Mutations in a minibinder against a SnoaL-like protein

The target was a SnoaL-like domain-containing protein from a Gammaproteobacteria bacterium.

Target sequence: MQRVQDIAVGRFAIEGIMFGYAEAIDYGDMETVGMLFAKGSILMPDGGSLEGTEAVCGHYSDIIRFYDADENEVPYVRGETTPRTKHVITNIACSFNNAVDQADVRSYFTVYQNLDGQNTLIAGGRYVDVFKLDLQGWFIRTREIYLDNPGDISRHLKTDFQS

Starting binder sequence: MDRDAARFIMYLAYFRSAAKYGQEISPRSLRSLARYFRRFLRRSRRSRRSSREARRLARAFRRILRKSPSGRRFLRRLRR

The predicted pose of the binder on its target:
């Protein structure tokens, strides 16, 4: 009984974090995105990583194209600019360890972007995550991002890579 | 957009950020990144627009690699 209840609570907490990530990006809140990785890392396929609040916030602020209310591309300003996207996370599968303090979580993501009166499917793929539980609650330990189904990301991600 | 270009752009952005924040970049990640870029280069030869875009991305890639010790080591191996 207790294990089943712990799994149910863990599943809801994990979903809340996953949807919070999507919402933070879409509302233009890269500081919240960074904080979700305060105890964790984004992993590249084959082993690269980007660890911690500052690095993750900075990364998302630097590489995402942000827009004002008139759809002009503008510099990032928390809470005033957005990427005009909706990240939709689905197909969430959680597998908990025996102690219910770690979960392997797989999910799909799909990204739509609304620009010029068009709602465009610009990307899709998978998250392969490890979540862990500590005294403050569940958190993302690692997130691998697989861009399986890229569309046209040119209006979402910067490509100039100026320093 | 070409799929290998999209993946290259995303991974290069993470690589750039890792270098900016002083975090280590694994040789495996560099080989993966180079693989996506090489595939993009092969396909980009189909048009002048794609070739110009590929050259721009290649310059950015080399510039970012030069910013870290592991990236500089990787560049030396590529020139063999």
């Amino acid at each position: 009984m207790q294990r089943v209840q712990d799994i149910a609570v863990g599943r809801f907490a994990i979903e809340g974090i996953m949807f919070g990530y999507a919402e933070a990006i879409d509302y233009g809140d890269m500081e919240t995105v960074g904080m979700l990785f305060a105890k964790g890392s984004i992993l590249m396929p084959d082993g690269g990583s980007l660890e911690g609040t500052e690095a993750v916030c900075g990364h998302y602020s630097d590489i995402i194209r942000f827009y004002d209310a008139d759809e002009n591309e503008v510099p990032y300003v928390r809470g005033e600019t957005t990427p005009r996207t909706k990240h939709v996370i689905t197909n969430i599968a959680c597998s908990f360890n025996n102690a219910v303090d770690q979960a392997d979580v797989r999910s799909y993501f799909t990204v739509y972007q609304n620009l010029d009166g068009q709602n465009t499917l610009i990307a899709g793929g998978r998250y392969v995550d490890v979540f862990k539980l500590d005294l403050q609650g569940w958190f993302i330990r690692t997130r691998e991002i697989y861009l399986d189904n890229p569309g046209d990301i040119s209006r979402h991600l910067k490509t100039d890579f100026q320093s | 957009m070409d799929r290998d270009a999209a993946r290259f752009i995303m991974y290069l952005a993470y690589f750039r950020s890792a270098a900016k924040y002083g975090q280590e970049i694994s040789p495996r990640s560099l080989r993966s990144l180079a693989r996506y870029f090489r595939r993009f280069l092969r396909r980009s030869r189909r048009s002048r627009r794609s070739s110009r875009e590929a050259r721009r991305l290649a310059r950015a890639f080399r510039r970012i690699l030069r910013k870290s010790p592991s990236g500089r080591r990787f560049l030396r191996r590529l020139r063999r």

All structures and binding outcomes here were computed, and none was measured.

(1) R7→K + Y14→F + R28→L was predicted to make the starting binder, the initial baseline, bind worse. In helix 1, R7 had hydrogen-bonded to the backbone of target L147 and D148, whereas lysine only grazed that loop. F14 stayed against target I42, M44, L50 and H59 but lacked tyrosine's hydrogen bond to target Y60. Loop residue L28 kept little contact with target D46. Any of these losses could have contributed.

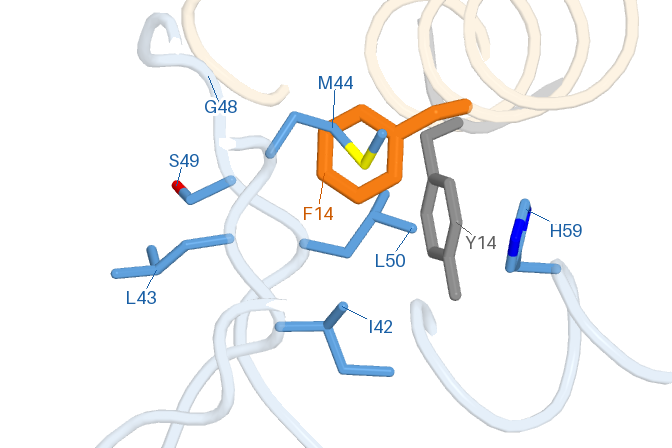
Y14→F beside target I42, M44, L50 and H59, with the old side chain gray, the new one orange and target residues blue. These views use one predicted model apiece and draw its polar contacts as dashes; the text goes by what most predictions agree on, which may be fewer bonds.

(2) For R7→M + S17→P, the computed outcome was strongly negative for binding. The complex could not be modelled reliably. Methionine cannot make arginine's side-chain hydrogen bonds, while proline removed the hydroxyl available to target H59 and may have distorted helix 1.

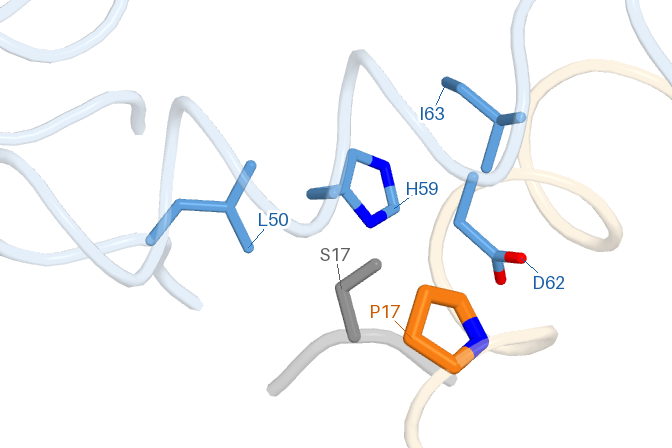
S17→P with target L50, H59, D62 and I63.

(3) The Y14→R + R28→N + S32→R candidate looked like a much worse binder than the baseline in the predictions. No dependable binding geometry emerged. R14 would bring a charge into the largely hydrophobic patch around target I42, M44 and L50, and R32 would replace a small helix 2 residue hydrogen-bonded to target D46. Their separate effects were unresolved.

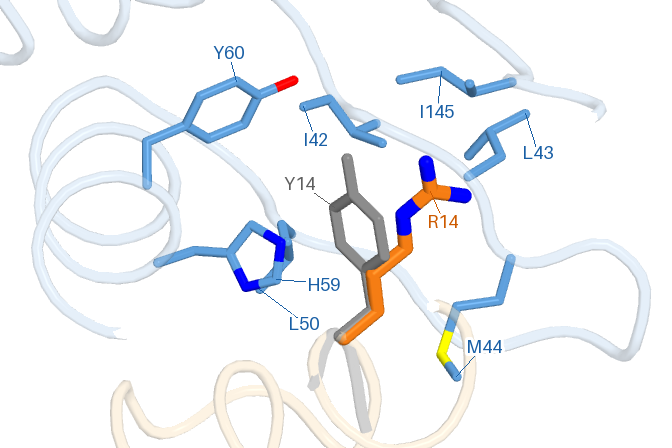
Y14→R with target I42, M44, L50, H59 and Y60.

(4) Grafting R3→N + R56→Y onto the baseline loosened its predicted grip. N3 touched target P150 as arginine had. In helix 3, Y56 exchanged a hydrogen bond to the target T159 backbone for bonds to target D160 and the F161 backbone. These apparently did not offset the losses, which included the bond from binder Y14 to target Y60.

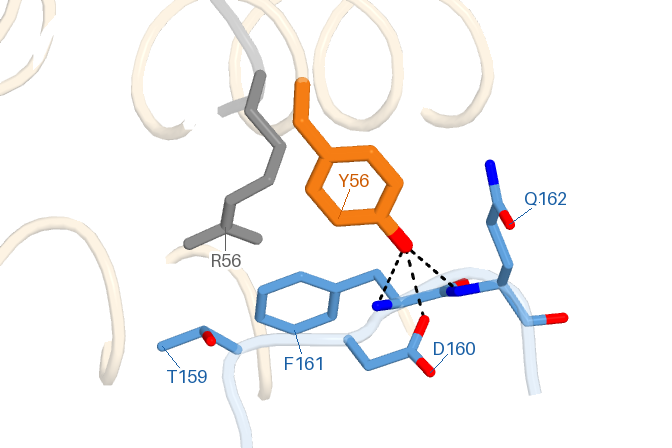
R56→Y with target T159, D160, F161 and Q162.

(5) With R3→P + Y14→M + R28→P included, the binder was expected to outbind the baseline. The prolines retained the contacts with target P150 and D46, respectively, and may have stiffened the start of helix 1 and the following loop. Flexible, nonpolar M14 lay against target I42, M44 and H59 without bonding to Y60, so that bond appeared dispensable. Binder Y11 and S26 gained hydrogen bonds to the backbone of target I145 and D46, respectively. All three mutations were carried forward, with none individually shown to be responsible.

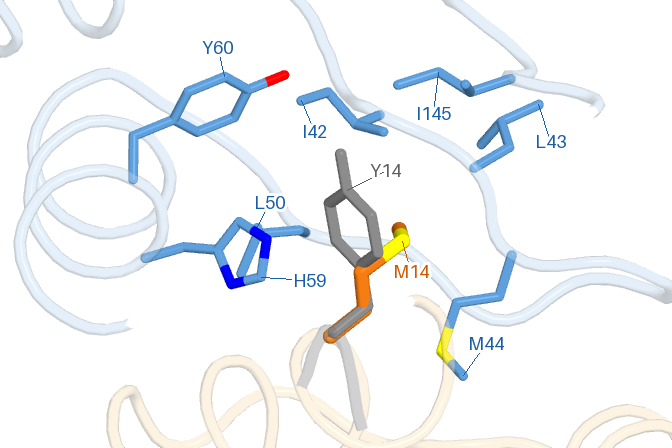
Y14→M with target I42, M44, L50, H59 and Y60.

(6) M10→F + S32→T was predicted to make the binder engage the target better. F10 met target I145 and L147 as methionine had, and its broad ring may have covered these aliphatic side chains more fully. T32 preserved the hydrogen bond to target D46, and binder S29 gained one to that residue's backbone. This candidate became the baseline.

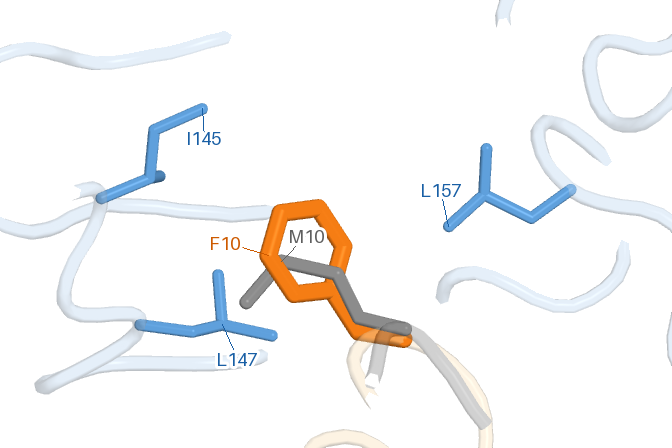
M10→F with target I145, L147 and L157.

(7) The computed effect of L30→G + R56→Y on binding was negative. Loop residue L30 had made no persistent target contact. G30 formed a backbone hydrogen bond to target D46, but binder S26 and S29 lost theirs, perhaps because glycine loosened the loop. Y56 again abandoned target T159 for D160 and F161.

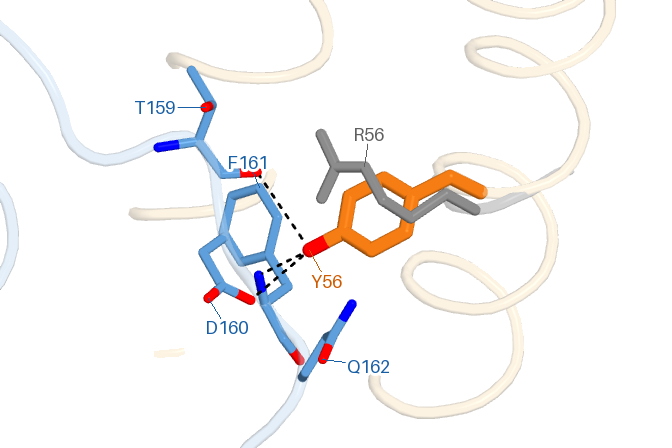
R56→Y with target T159, D160, F161 and Q162.

(8) As modelled, A13→N + I64→L looked like a worse binder than the baseline. A13 had nestled against target I63 and F161. Asparagine added a hydrogen bond to the target K158 backbone but lost F161, and L64 in helix 3 also left that ring. Binder Q23 disengaged from target L50 and E51. The added polar bond seemed a poor exchange for nonpolar contact.

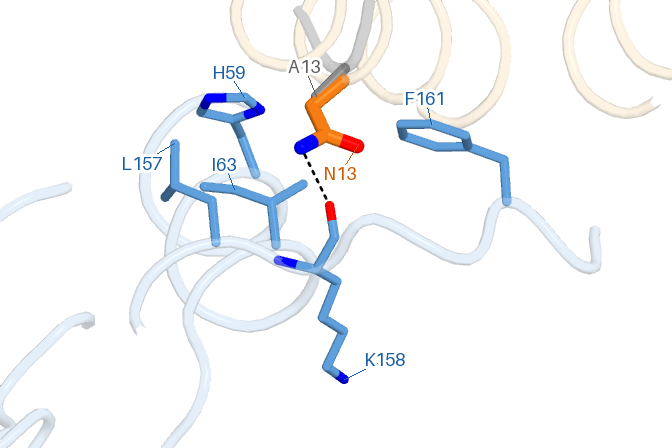
A13→N with target H59, I63, K158 and F161.

(9) Adding R7→L + A60→E greatly weakened the predicted grip. Leucine still touched target L147 but could not hydrogen-bond to the L147 and D148 backbone, and both it and binder P3 lost target P150. E60 kept alanine's contact with target F161 but placed a negative charge near target D160, a likely source of repulsion.

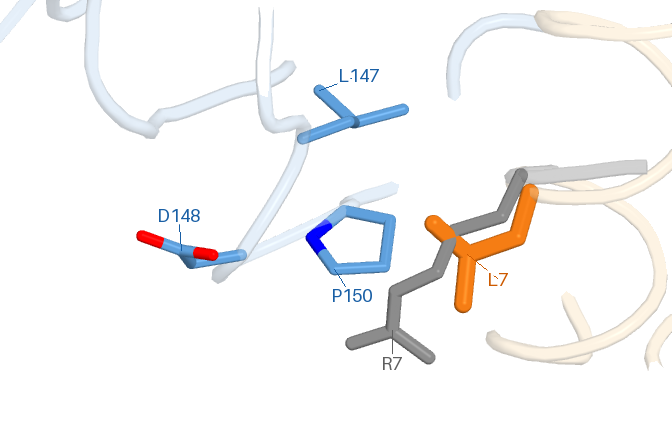
R7→L with target L147, D148 and P150.

(10) A binder carrying I9→K + I25→L was expected to underperform the baseline. I9 had rested against target I153, T159 and F161. Lysine lost I153, suggesting that a branched hydrocarbon suited this site better than a charged chain. L25 lost a marginal loop contact with target G48, and the bond from binder R56 to target T159 disappeared.

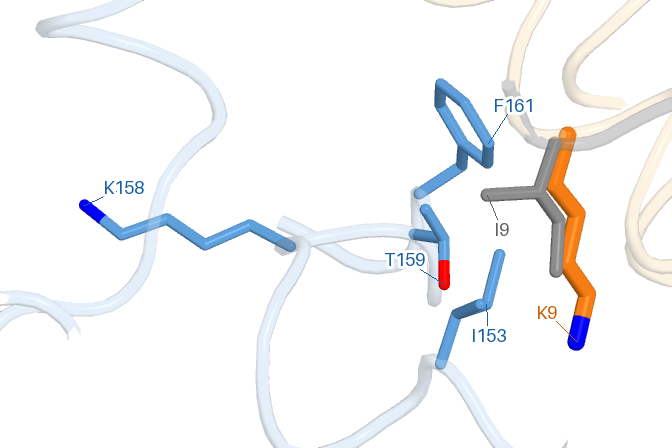
I9→K with target I153, K158, T159 and F161.

(11) I25→D + P27→E was predicted to improve binding. Neither new loop residue contacted the target consistently. Binder Y21 gained a hydrogen bond to target D62, and the T32 backbone gained one to target D46, while binder S26 and S29 lost bonds to the D46 backbone. The contacts did not clearly explain the gain, although the loop may have settled differently. Both mutations entered the baseline.

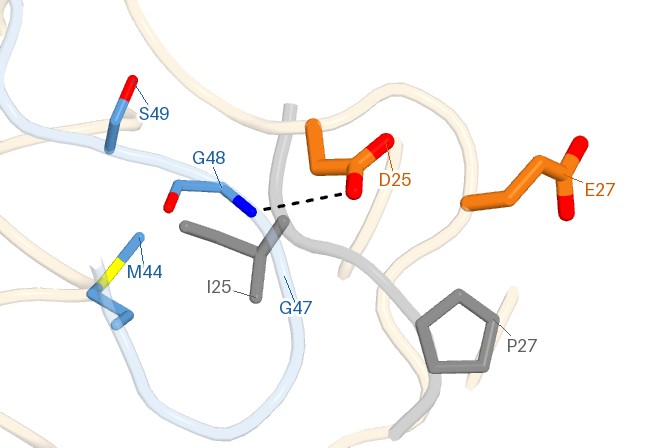
I25→D + P27→E with target M44, G47, G48 and S49.

(12) Computed against this new baseline, R7→L + A60→E was strongly negative for binding. L7 again lacked the bonds to target L147 and D148, and binder Y11 lost its bond to the L147 backbone. E60 lay against target D160 instead of F161. The altered loop thus did not rescue this pair.

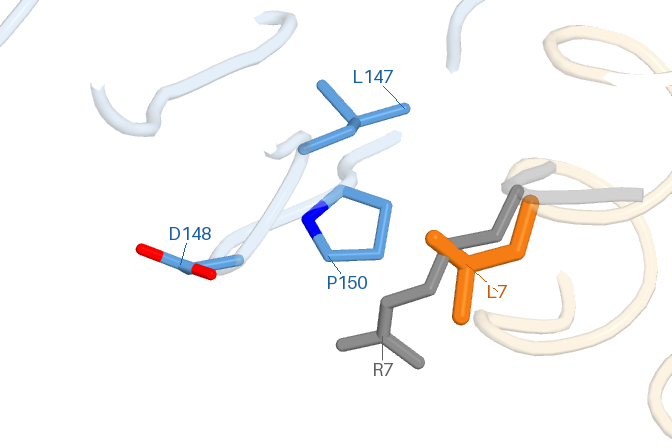
R7→L with target L147, D148 and P150.

(13) The R7→L + A13→N candidate appeared to be a far poorer binder in the model. N13 reached the target K158 backbone and this time retained F161, but L7 showed the same missing hydrogen bonds. Since A13→N had accompanied a smaller decline in candidate 8, and every R7→L candidate had fallen sharply, losing arginine was probably the larger cost.

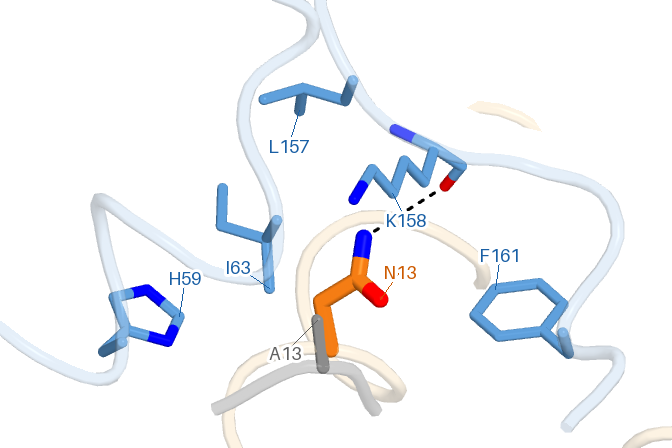
A13→N with target H59, I63, K158 and F161.

(14) Introducing R56→Q + L57→M + A60→G loosened the predicted hold on the target. None of the new helix 3 residues maintained contact. The shorter Q56 lost the bond to the target T159 backbone, M57 lost slight contacts with target T159 and F161, and G60 lacked the methyl group that had touched F161.

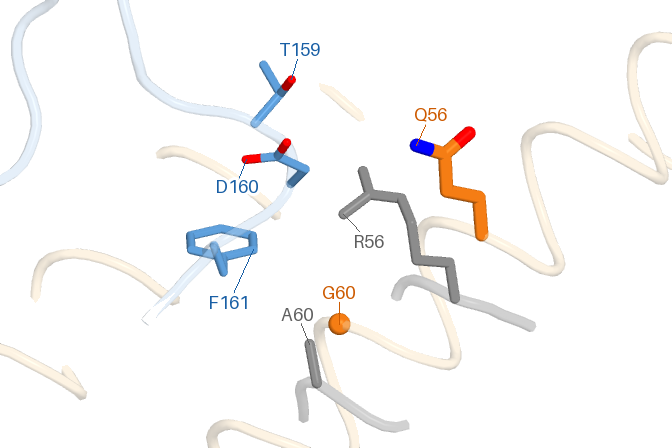
R56→Q + A60→G with target T159, D160 and F161.

(15) With L12→Q + R16→N + S17→D, the binder was expected to fall far short of the baseline. Q12 and N16 both left target F161, and D17 only brushed target H59, without serine's hydrogen bond. Binder A13 also lost F161, and M14 lost target M44 and H59. These polar replacements probably unseated the middle of helix 1.

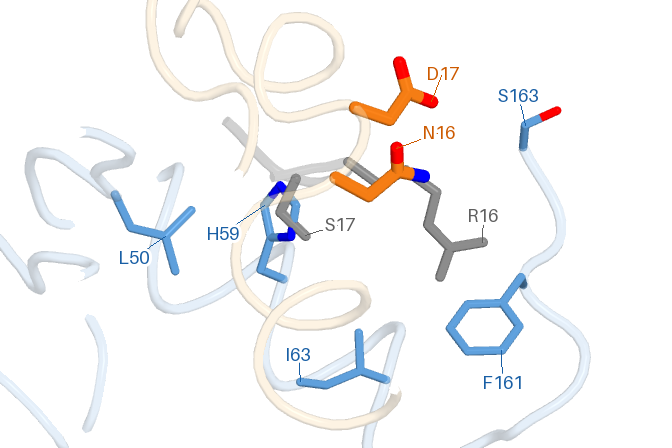
R16→N + S17→D with target L50, H59, I63 and F161.

(16) M14→V + S17→I + A18→F was predicted to make the binder attach much more weakly. Its placement was too uncertain to assign contacts. Valine may have lacked methionine's reach toward target M44, L50 and H59, and isoleucine had no hydroxyl for H59. Phenylalanine may have crowded the spot where A18 had skimmed target M44, S49 and L50.

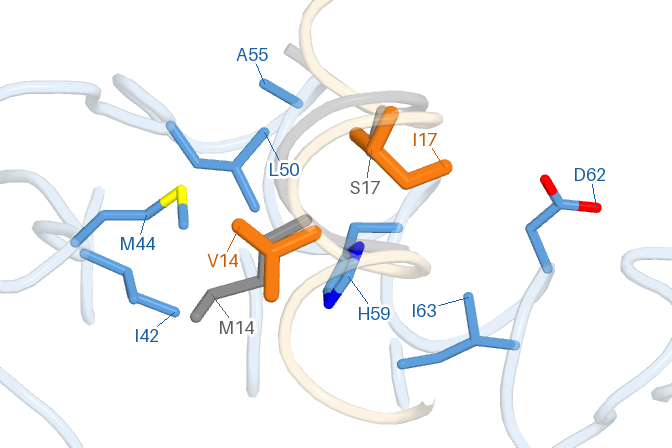
M14→V + S17→I with target M44, L50, H59 and I63.

(17) For R56→Y + A60→E, the computed binding outcome was negative. Y56 kept a bond to the target T159 backbone, but E60 traded target F161 for the like-charged D160, and binder I9 also lost F161. The decline was smaller than in candidate 12, again suggesting a heavy cost for R7→L.

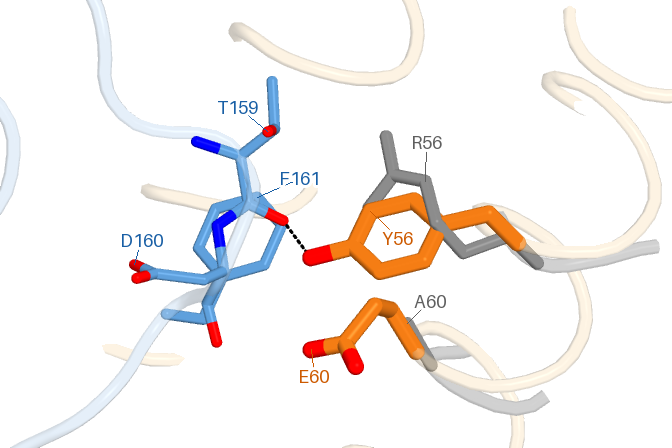
R56→Y + A60→E with target T159, D160 and F161.

The best design was candidate 11, carrying R3→P + M10→F + Y14→M + I25→D + P27→E + R28→P + S32→T. It was predicted to bind far better than the starting design, with a confidently modelled interface.

Final binder sequence: MDPDAARFIFYLAMFRSAAKYGQEDSEPSLRTLARYFRRFLRRSRRSRRSSREARRLARAFRRILRKSPSGRRFLRRLRR

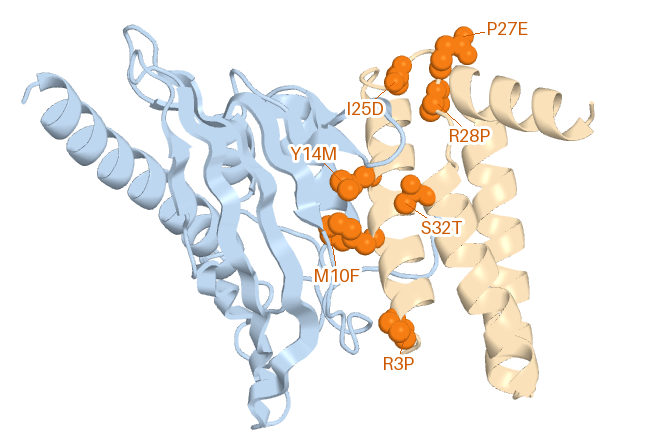
The final complex, with the target pale blue, the binder pale orange and side chains differing from the start as orange spheres.

The predictions favored helix 1 as the main binding element, although every mutation was tested in combination, so preferences at single positions remain inferences. They favored arginine at binder position 7 for the target L147 and D148 backbone, phenylalanine at 10 against target I145 and L147, and methionine at 14 against target M44, L50 and H59. Small S17 suited target H59, and T32 supplied a hydroxyl for target D46. Binder Y11 bonded to the target I145 and L147 backbone, while K20 and Y21 engaged target D62.

Around target F161, the predictions favored nonpolar contact from binder I9, L12, A13, A60 and I64 and from the long side chain of R16, with R56 bonding to the target T159 backbone. Prolines at 3 and 28 and acidic residues at 25 and 27 accompanied predicted gains. The changes to avoid were replacing R7 or S17, putting a charged or short branched residue at 14, weakening the nonpolar cover of target F161, and placing an acid near target D160.